Shaping a minibinder against the copper chaperone PCu(A)C

How does a small protein hold on to a surface where greasy and charged groups lie side by side? That was the problem posed by this site on the copper chaperone PCu(A)C from Cellvibrio. Its strands and loops mixed prolines, methionines and aromatic rings with acids and bases. Covering a nonpolar group generally pays, whereas taking water away from a charge costs something unless a partner replaces it.

The target's sequence was: MRIHWFAGIILLCNSTLVLADLQISDGWVKLAPPGAKANAAYLQFYNPTKQPVVIESINANCCAHLMLHRTRYENDRAIMEHVDQLTIPAQSHVELIPGGLHIMLINAMQPLIVGDTIEMQLHFNNGQQQTIHLPVKADGP

The binder, 79 residues long, began as: MIIYYADGVGFAREDLQRLYKKLQKAPKEERPRLIKDFMQGMIPASSYSGEDDENPTIDIEEVREVLLDALEEIKKENQ

Predicted complex (target, then binder):
Amino acid sequence: MRIHWFAGIILLCNSTLVLADLQISDGWVKLAPPGAKANAAYLQFYNPTKQPVVIESINANCCAHLMLHRTRYENDRAIMEHVDQLTIPAQSHVELIPGGLHIMLINAMQPLIVGDTIEMQLHFNNGQQQTIHLPVKADGP
Amino acid sequence: MIIYYADGVGFAREDLQRLYKKLQKAPKEERPRLIKDFMQGMIPASSYSGEDDENPTIDIEEVREVLLDALEEIKKENQ
Repeated sequence: MRIHWFAGIILLCNSTLVLADLQISDGWVKLAPPGAKANAAYLQFYNPTKQPVVIESINANCCAHLMLHRTRYENDRAIMEHVDQLTIPAQSHVELIPGGLHIMLINAMQPLIVGDTIEMQLHFNNGQQQTIHLPVKADGP
Repeated sequence: MIIYYADGVGFAREDLQRLYKKLQKAPKEERPRLIKDFMQGMIPASSYSGEDDENPTIDIEEVREVLLDALEEIKKENQ
């Protein structure tokens, strides 16, 4: 019995739980007009690790659900496309900017206003997660 | 609260007033970029209508026309 206890501890210590610590910069949630059912968020991810990081879902307590979207342009039309997951390649930047990739925040329980900070949880395909904080702003940086 | 709509994209009057002030301070050659950035920032949130419309589409030229008309209205009010 006592030997099994020590083996359990050793296994936890040998677990390389490398957190997928994406570096976040220029993050913000855009203020939406009254009556809008969604807000868009923008940021830059940097993956300093030697392995790709794959975001497969995002959530936040503010809102019913979050999803990744991309704006694509075709024949003078903007098309909003769902993105199932986002890969941040090793030692690379991925930008979420107006006119491109963004996070949609759907059905906020209270209108998001300037001065709010939105806590989001990024869920990675390896089962790890990372918490980020983005301010609500009328205009970007 | 006044909101201008084009093809499902909404512009709150307060957002347009801030854009107008930014345009007044910007060099003339930067103004098209500032208008484009404003439009692109408003499209995602305004275009979402629900899960039944997973790939909504927006007529960019219609949105631009309404935006420019609304900015002209803001300009006249400030004269």

Every structure and every verdict on binding here was computed, and none was measured. At each step, a script made one or more swaps in the incumbent, the best binder so far, and the variant was compared with it.

The first step, I60L+E61S, made predicted binding stronger and gave a new incumbent. In the binder's third helix, L60 kept the isoleucine's place against the target's Y73, D76, R77 and A78, along with its backbone hydrogen bond to D76. Next door, the glutamate had only grazed D76, while serine formed a hydrogen bond to it involving the backbone, and binder R64 gained a salt bridge to it. Removing an acid beside an acid may have helped, although neither swap was tested alone.

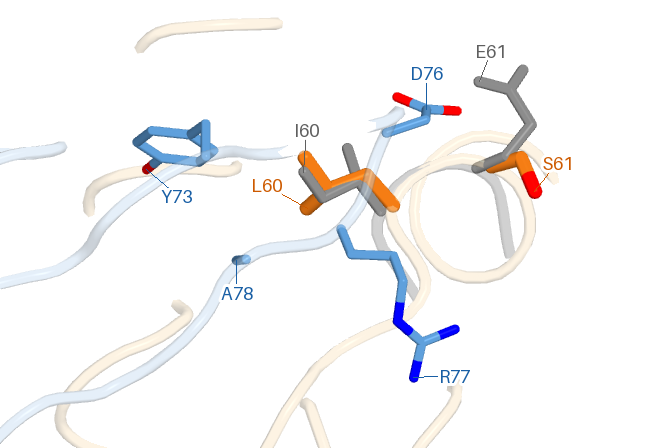
I60L+E61S, with old side chains in gray, new ones in orange, and the target's Y73, D76, R77 and A78 in blue. The close-ups each come from a single predicted structure, whose polar contacts are dashed; only those that persist from model to model count as bonds in the text.

With S47L+I58E, predicted binding was far weaker. The binder's loop residue S47 had scarcely reached target M80, but I58, in its third strand, had paired backbone to backbone with target A78. The variant could not be placed reliably on the target. Perhaps a charge was unwelcome along that strand pairing.

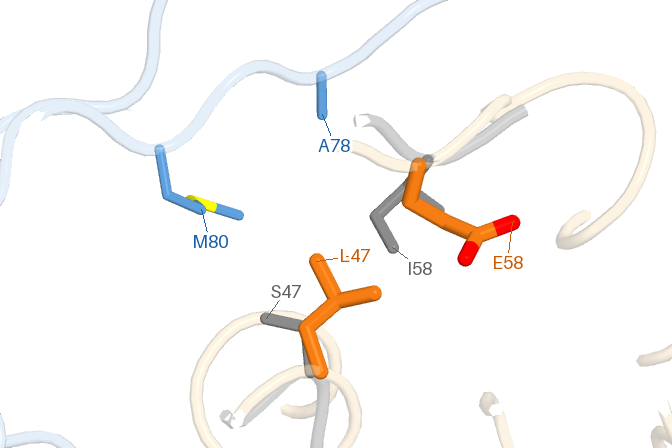
S47L+I58E beside the target's A78 and M80.

Q40L+Y48G+I58N+L60K also left predicted binding much weaker, with no trustworthy bound structure. In the incumbent, Q40 had rested on the target's Y73, P98 and G99, and Y48 on its K37, A38, M104 and I106. The swaps removed that tyrosine ring, altered the paired strand and put a charge in place of L60, so the blame could not be assigned.

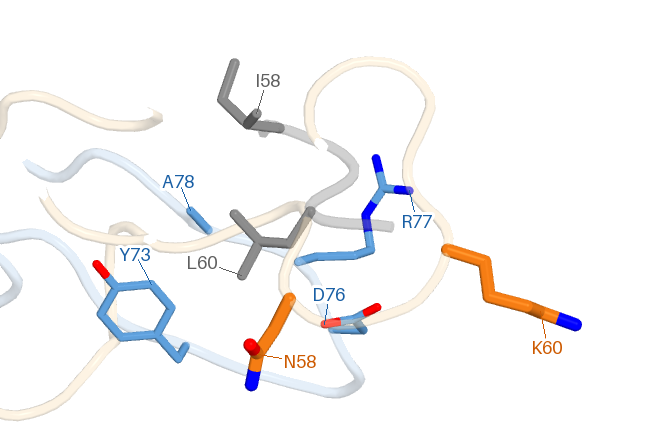
I58N+L60K, laid onto the earlier design's pose, with target Y73, D76, R77 and A78.

Next came R18D+A45W, and predicted binding was weaker. R18, in the binder's first helix, had formed a salt bridge with target D139, whereas aspartate found no lasting partner. The binder's loop residue A45 had touched target N39, and tryptophan lay against K30 and P33 instead. Other binder residues lost contacts with the target's P33, P34 and P98. Either the reversed charge or the bulky ring could have been responsible.

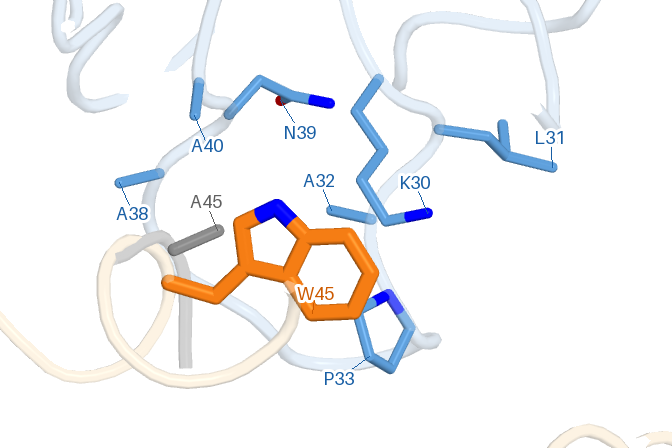
A45W among the target's K30, A32, P33 and N39.

The pair I43M+L60N weakened predicted binding greatly. Binder I43, in the second helix, had sat against target A78 and M80, and L60 had also leaned on A78. No dependable complex emerged, but a plausible reading was that polar asparagine made a poor substitute for leucine against the target's Y73 ring.

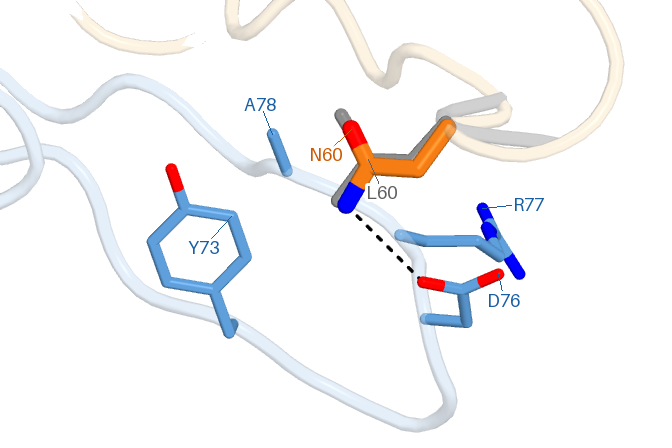
L60N with the target's Y73, D76, R77 and A78.

A single swap, G41Q, gave stronger predicted binding and was kept. Glycine in the binder's second helix had only skimmed the target's K30, Y42 and P98. Glutamine reached across to lie against W28, K30 and P98. Here the credit belonged to one swap, which probably filled empty space and may also have steadied the helix, as replacing glycine often does.

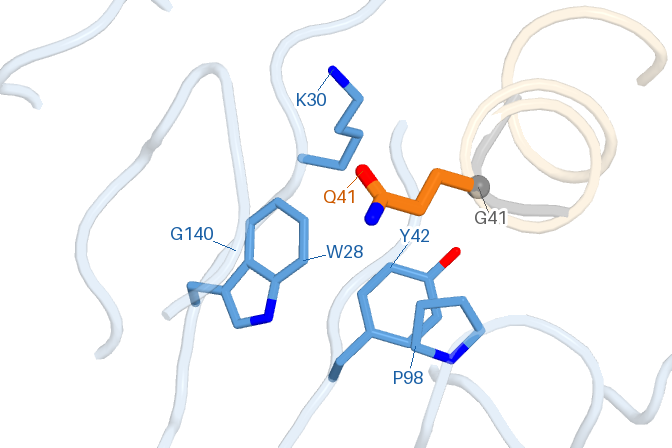
G41Q near the target's W28, K30, Y42 and P98.

After A45L+S47I+P56L+S61L, predicted binding was stronger again, and all four swaps entered the incumbent. Where alanine had met only target N39, L45 also covered K30, A32 and P33, a largely nonpolar surface if one includes the lysine's carbon chain. Binder L56 preserved the proline's packing and backbone hydrogen bond with target M80, L61 rested on target D76, and I47 made only glancing contact. Elsewhere, binder K22 gained a salt bridge to target D139 and P44 reached target M104, while Y48 left target K37 and A38. The wider reach of L45 was an attractive explanation, though not an isolated one.

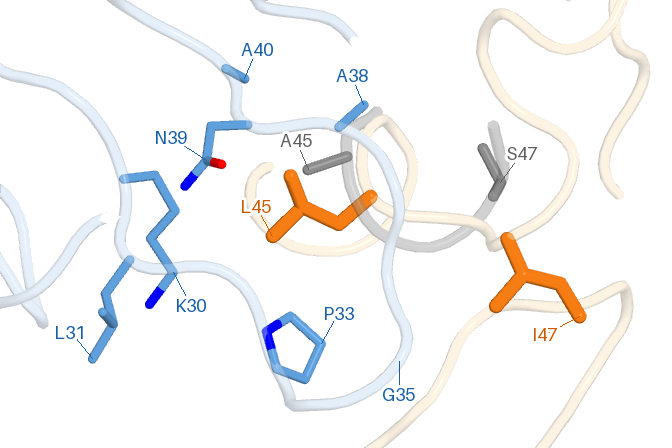
A45L+S47I with the target's K30, P33, G35 and N39.

For M42D+I58Y+L60K, predicted binding came out far weaker, and the binder had no convincing placement. M42 had lain against target P33, and L60 against the patch around target Y73. Both nonpolar side chains became charged, which probably made them costly to bury, while the paired strand also had to accommodate a tyrosine.

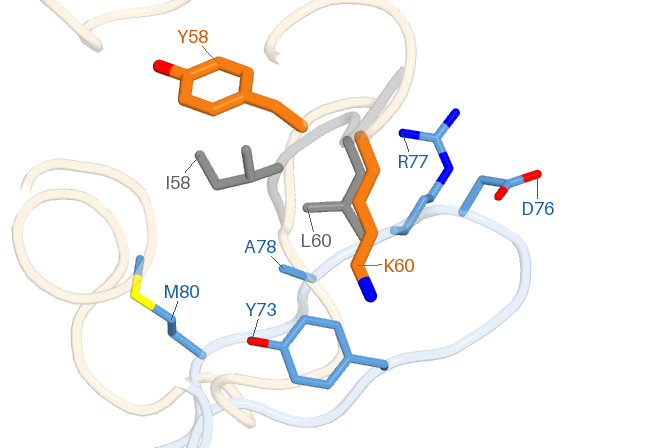
I58Y+L60K, superimposed on the earlier design's pose, with target Y73, D76, R77, A78 and M80.

Q41W+I43W+T57I likewise produced much weaker predicted binding. Binder Q41 had touched target W28 and P98, I43 had touched A78 and M80, and T57 had touched R77. Two tryptophans may have been too much for spaces already occupied, but there was no reliable structure in which to check.

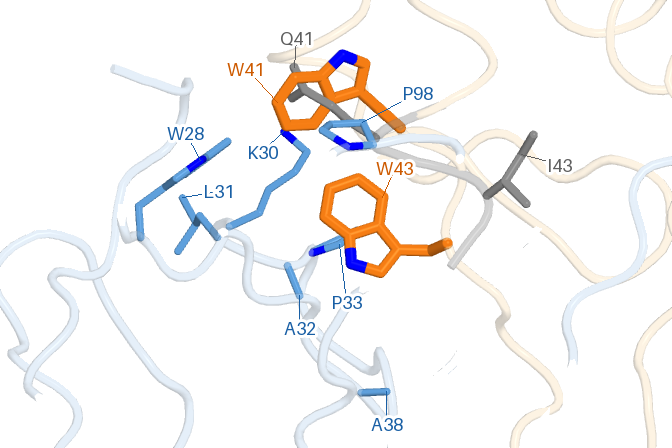
Q41W+I43W near the target's W28, K30, P33 and P98.

On its own, R18Y made predicted binding far weaker. The arginine's salt bridge to target D139 became a hydrogen bond from tyrosine, and the binder's Q41, M42 and P44 lost their respective contacts with target W28, P33 and M104. Arginine was preferred despite lying near the positive K30 of the target. The cost may have come from the wider loosening as much as from the missing charge.

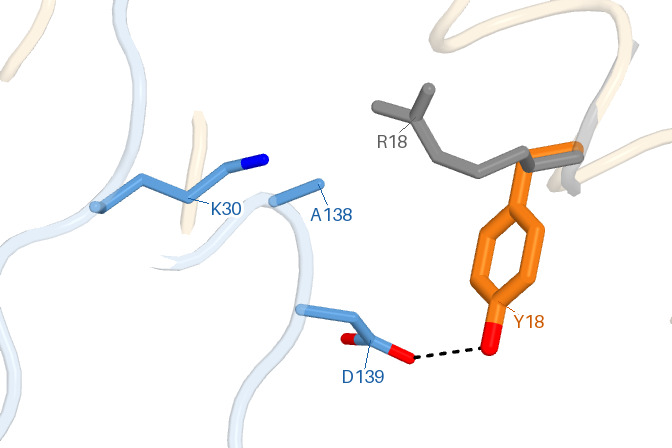
R18Y beside the target's K30, A138 and D139.

The step Q40W+L45I+N55Y+L61R yielded weaker predicted binding. Binder W40 added target T71, Y73 and A78 to the glutamine's contacts, while I45 gave up target P33 and picked up target A40. Binder Y55 and R61 stayed against target E81 and D76 respectively, and T57 came away from target R77. The contacts did not clearly explain the result, and touching more of the target was evidently no guarantee.

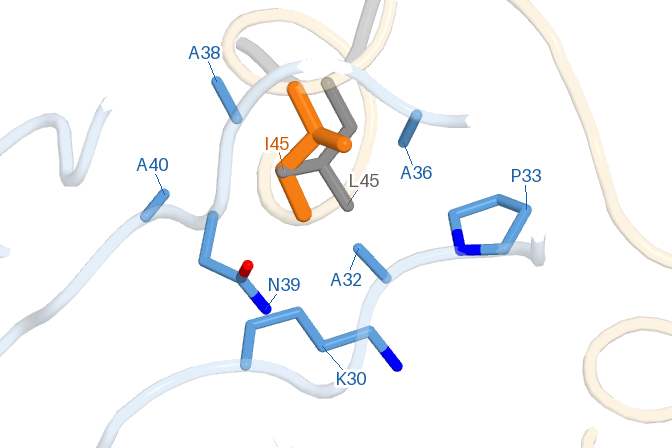
L45I among the target's K30, A32, P33, N39 and A40.

When P44D+N55D+T57E was tried, predicted binding was much weaker. The binder's loop proline had nestled against target M80, H102 and M104. Aspartate found hydrogen bonds to target Y42, T71 and the backbone of G99, but left both methionines. Binder D55 brought its negative charge close to target E81, and E57 lay on target I79 instead of R77. The new hydrogen bonds plausibly failed to repay the lost packing and added repulsion.

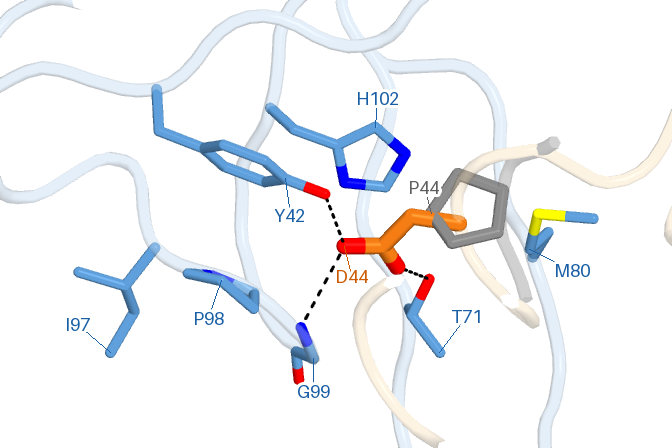
P44D with the target's Y42, T71, M80, G99 and H102.

D37L+G50E led to far weaker predicted binding, with no credible docked arrangement. Binder D37, in the second helix, had made no consistent contact, and the loop residue G50 had merely brushed target I106. Such sparse contacts did not explain the loss, though an effect on the binder's own shape was possible.

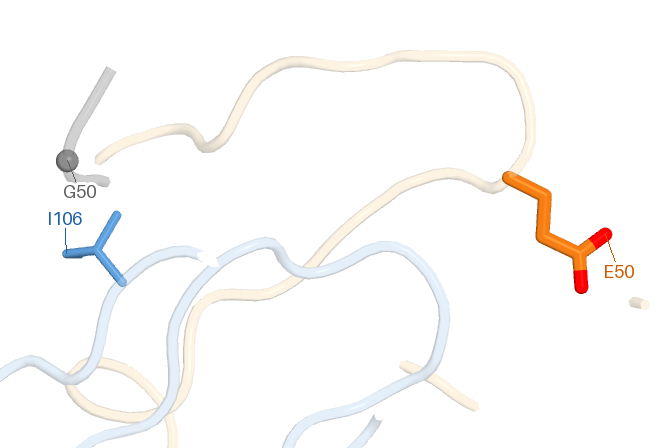
G50E, laid onto the earlier design's pose, near target I106.

With G10A+N55D+T57E+I58Y, predicted binding was again much weaker. Binder A10, in the second strand, settled on target P33, E57 formed a salt bridge with target R77, and Y58 kept the backbone bond to target A78 while reaching M80. Against that, binder I43 and P44 slipped off target A78 and M104, and D55 once more faced target E81. Repulsion there may have contributed, but it was never tested separately.

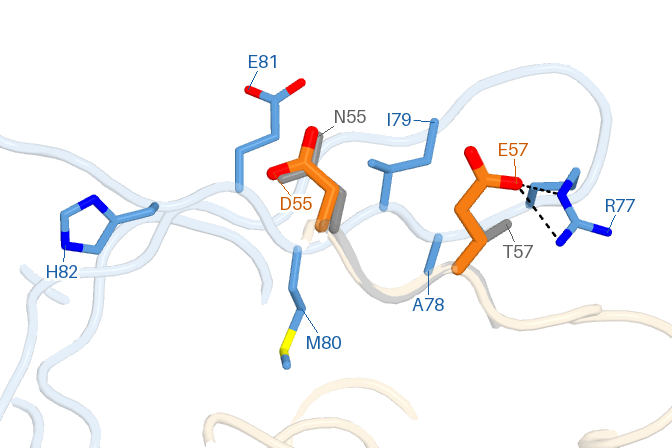
N55D+T57E along the target's R77, I79, M80 and E81.

The lone swap D59K weakened predicted binding sharply. This aspartate in the binder's third strand had been at the fringe of target D76 and R77, and the lysine variant could not be positioned with any certainty. Repulsion from R77 was a reasonable guess, since D59 had formed a salt bridge with it in the starting design.

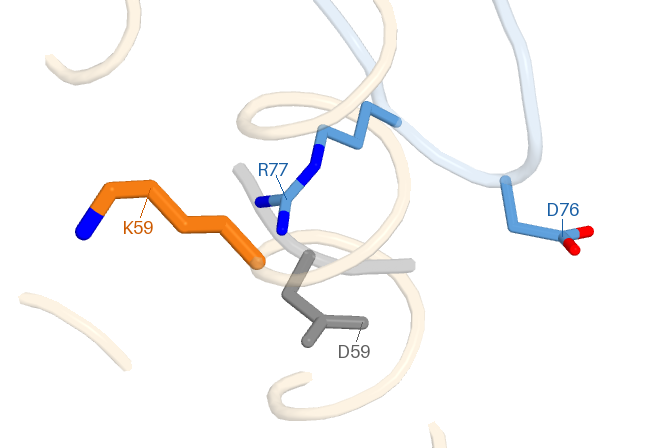
D59K, overlaid on the earlier design's pose, beside target D76 and R77.

T57Y+L60M gave far weaker predicted binding too. Binder Y57 kept the threonine's contact with target R77 and added I79, while M60 retained all of the leucine's partners and its backbone bond to target D76. Nothing in these contacts accounted for so large a drop.

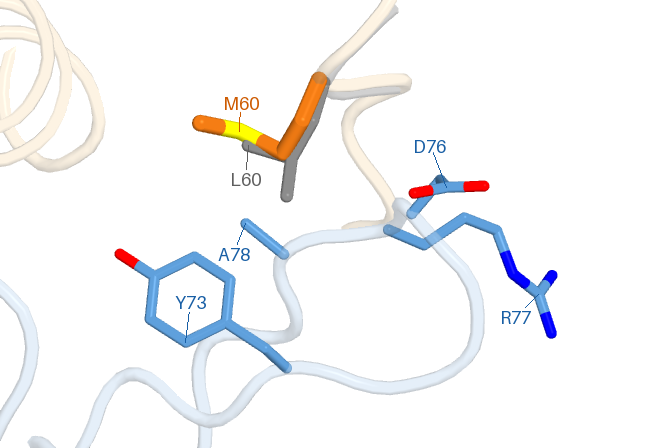
L60M against the target's Y73, D76, R77 and A78.

Q40A+D59N+L61S made predicted binding stronger, and the variant became the incumbent. Binder A40 held on to target P98 but let go of G99, N59 stayed at the margin of target D76, and S61 replaced the leucine's packing on D76 with hydrogen bonding. Binder Y5 gained a hydrogen bond to the backbone of target P34, and M1 returned to that proline. Neutral, polar neighbors may have suited the acidic D76. Notably, the salt bridge from binder R18 to target D139 disappeared, so that bridge was apparently dispensable.

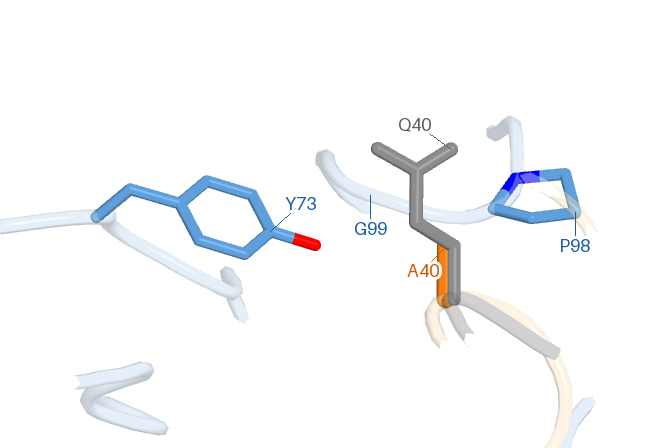
Q40A near the target's Y73, P98 and G99.

That design was the best overall, with predicted binding far stronger than at the start and a confidently modelled interface. It carried Q40A+G41Q+A45L+S47I+P56L+D59N+I60L+E61S, and its sequence was: MIIYYADGVGFAREDLQRLYKKLQKAPKEERPRLIKDFMAQMIPLSIYSGEDDENLTINLSEVREVLLDALEEIKKENQ

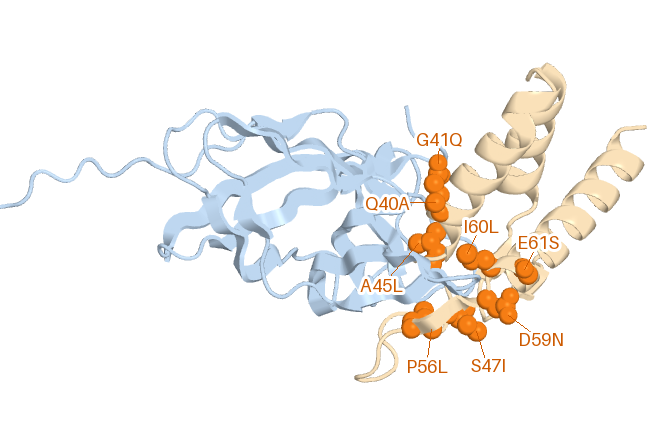
The whole final complex, with the target in pale blue, the binder in pale orange, and side chains that differ from the start as orange spheres.

So what did this target want? The predictions favored a binder whose backbone at positions 56, 58 and 60 hydrogen-bonded to the target's M80, A78 and D76, with branched nonpolar side chains at all three in the best design. Beside that pairing, they favored moderately sized nonpolar residues: binder M42 on target P33, I43 on A78, P44 against M80, H102 and M104, and L45 across K30, A32, P33 and N39. The clearest individual lessons were glutamine over glycine at binder position 41, reaching target W28 and P98, and arginine over tyrosine at 18. Near target D76, the best design used neutral, polar residues at 59 and 61, although leucine at 61 had also been accommodated.

The predictions argued directly against lysine at binder position 59. Less directly, because those swaps came in groups, they argued against acids at 42, 44, 55 and 58, lysine or asparagine at 60, and tryptophan in the stretch from 40 to 45. On the whole, they favored side chains that matched the local space and charge over ones that simply touched more of the target.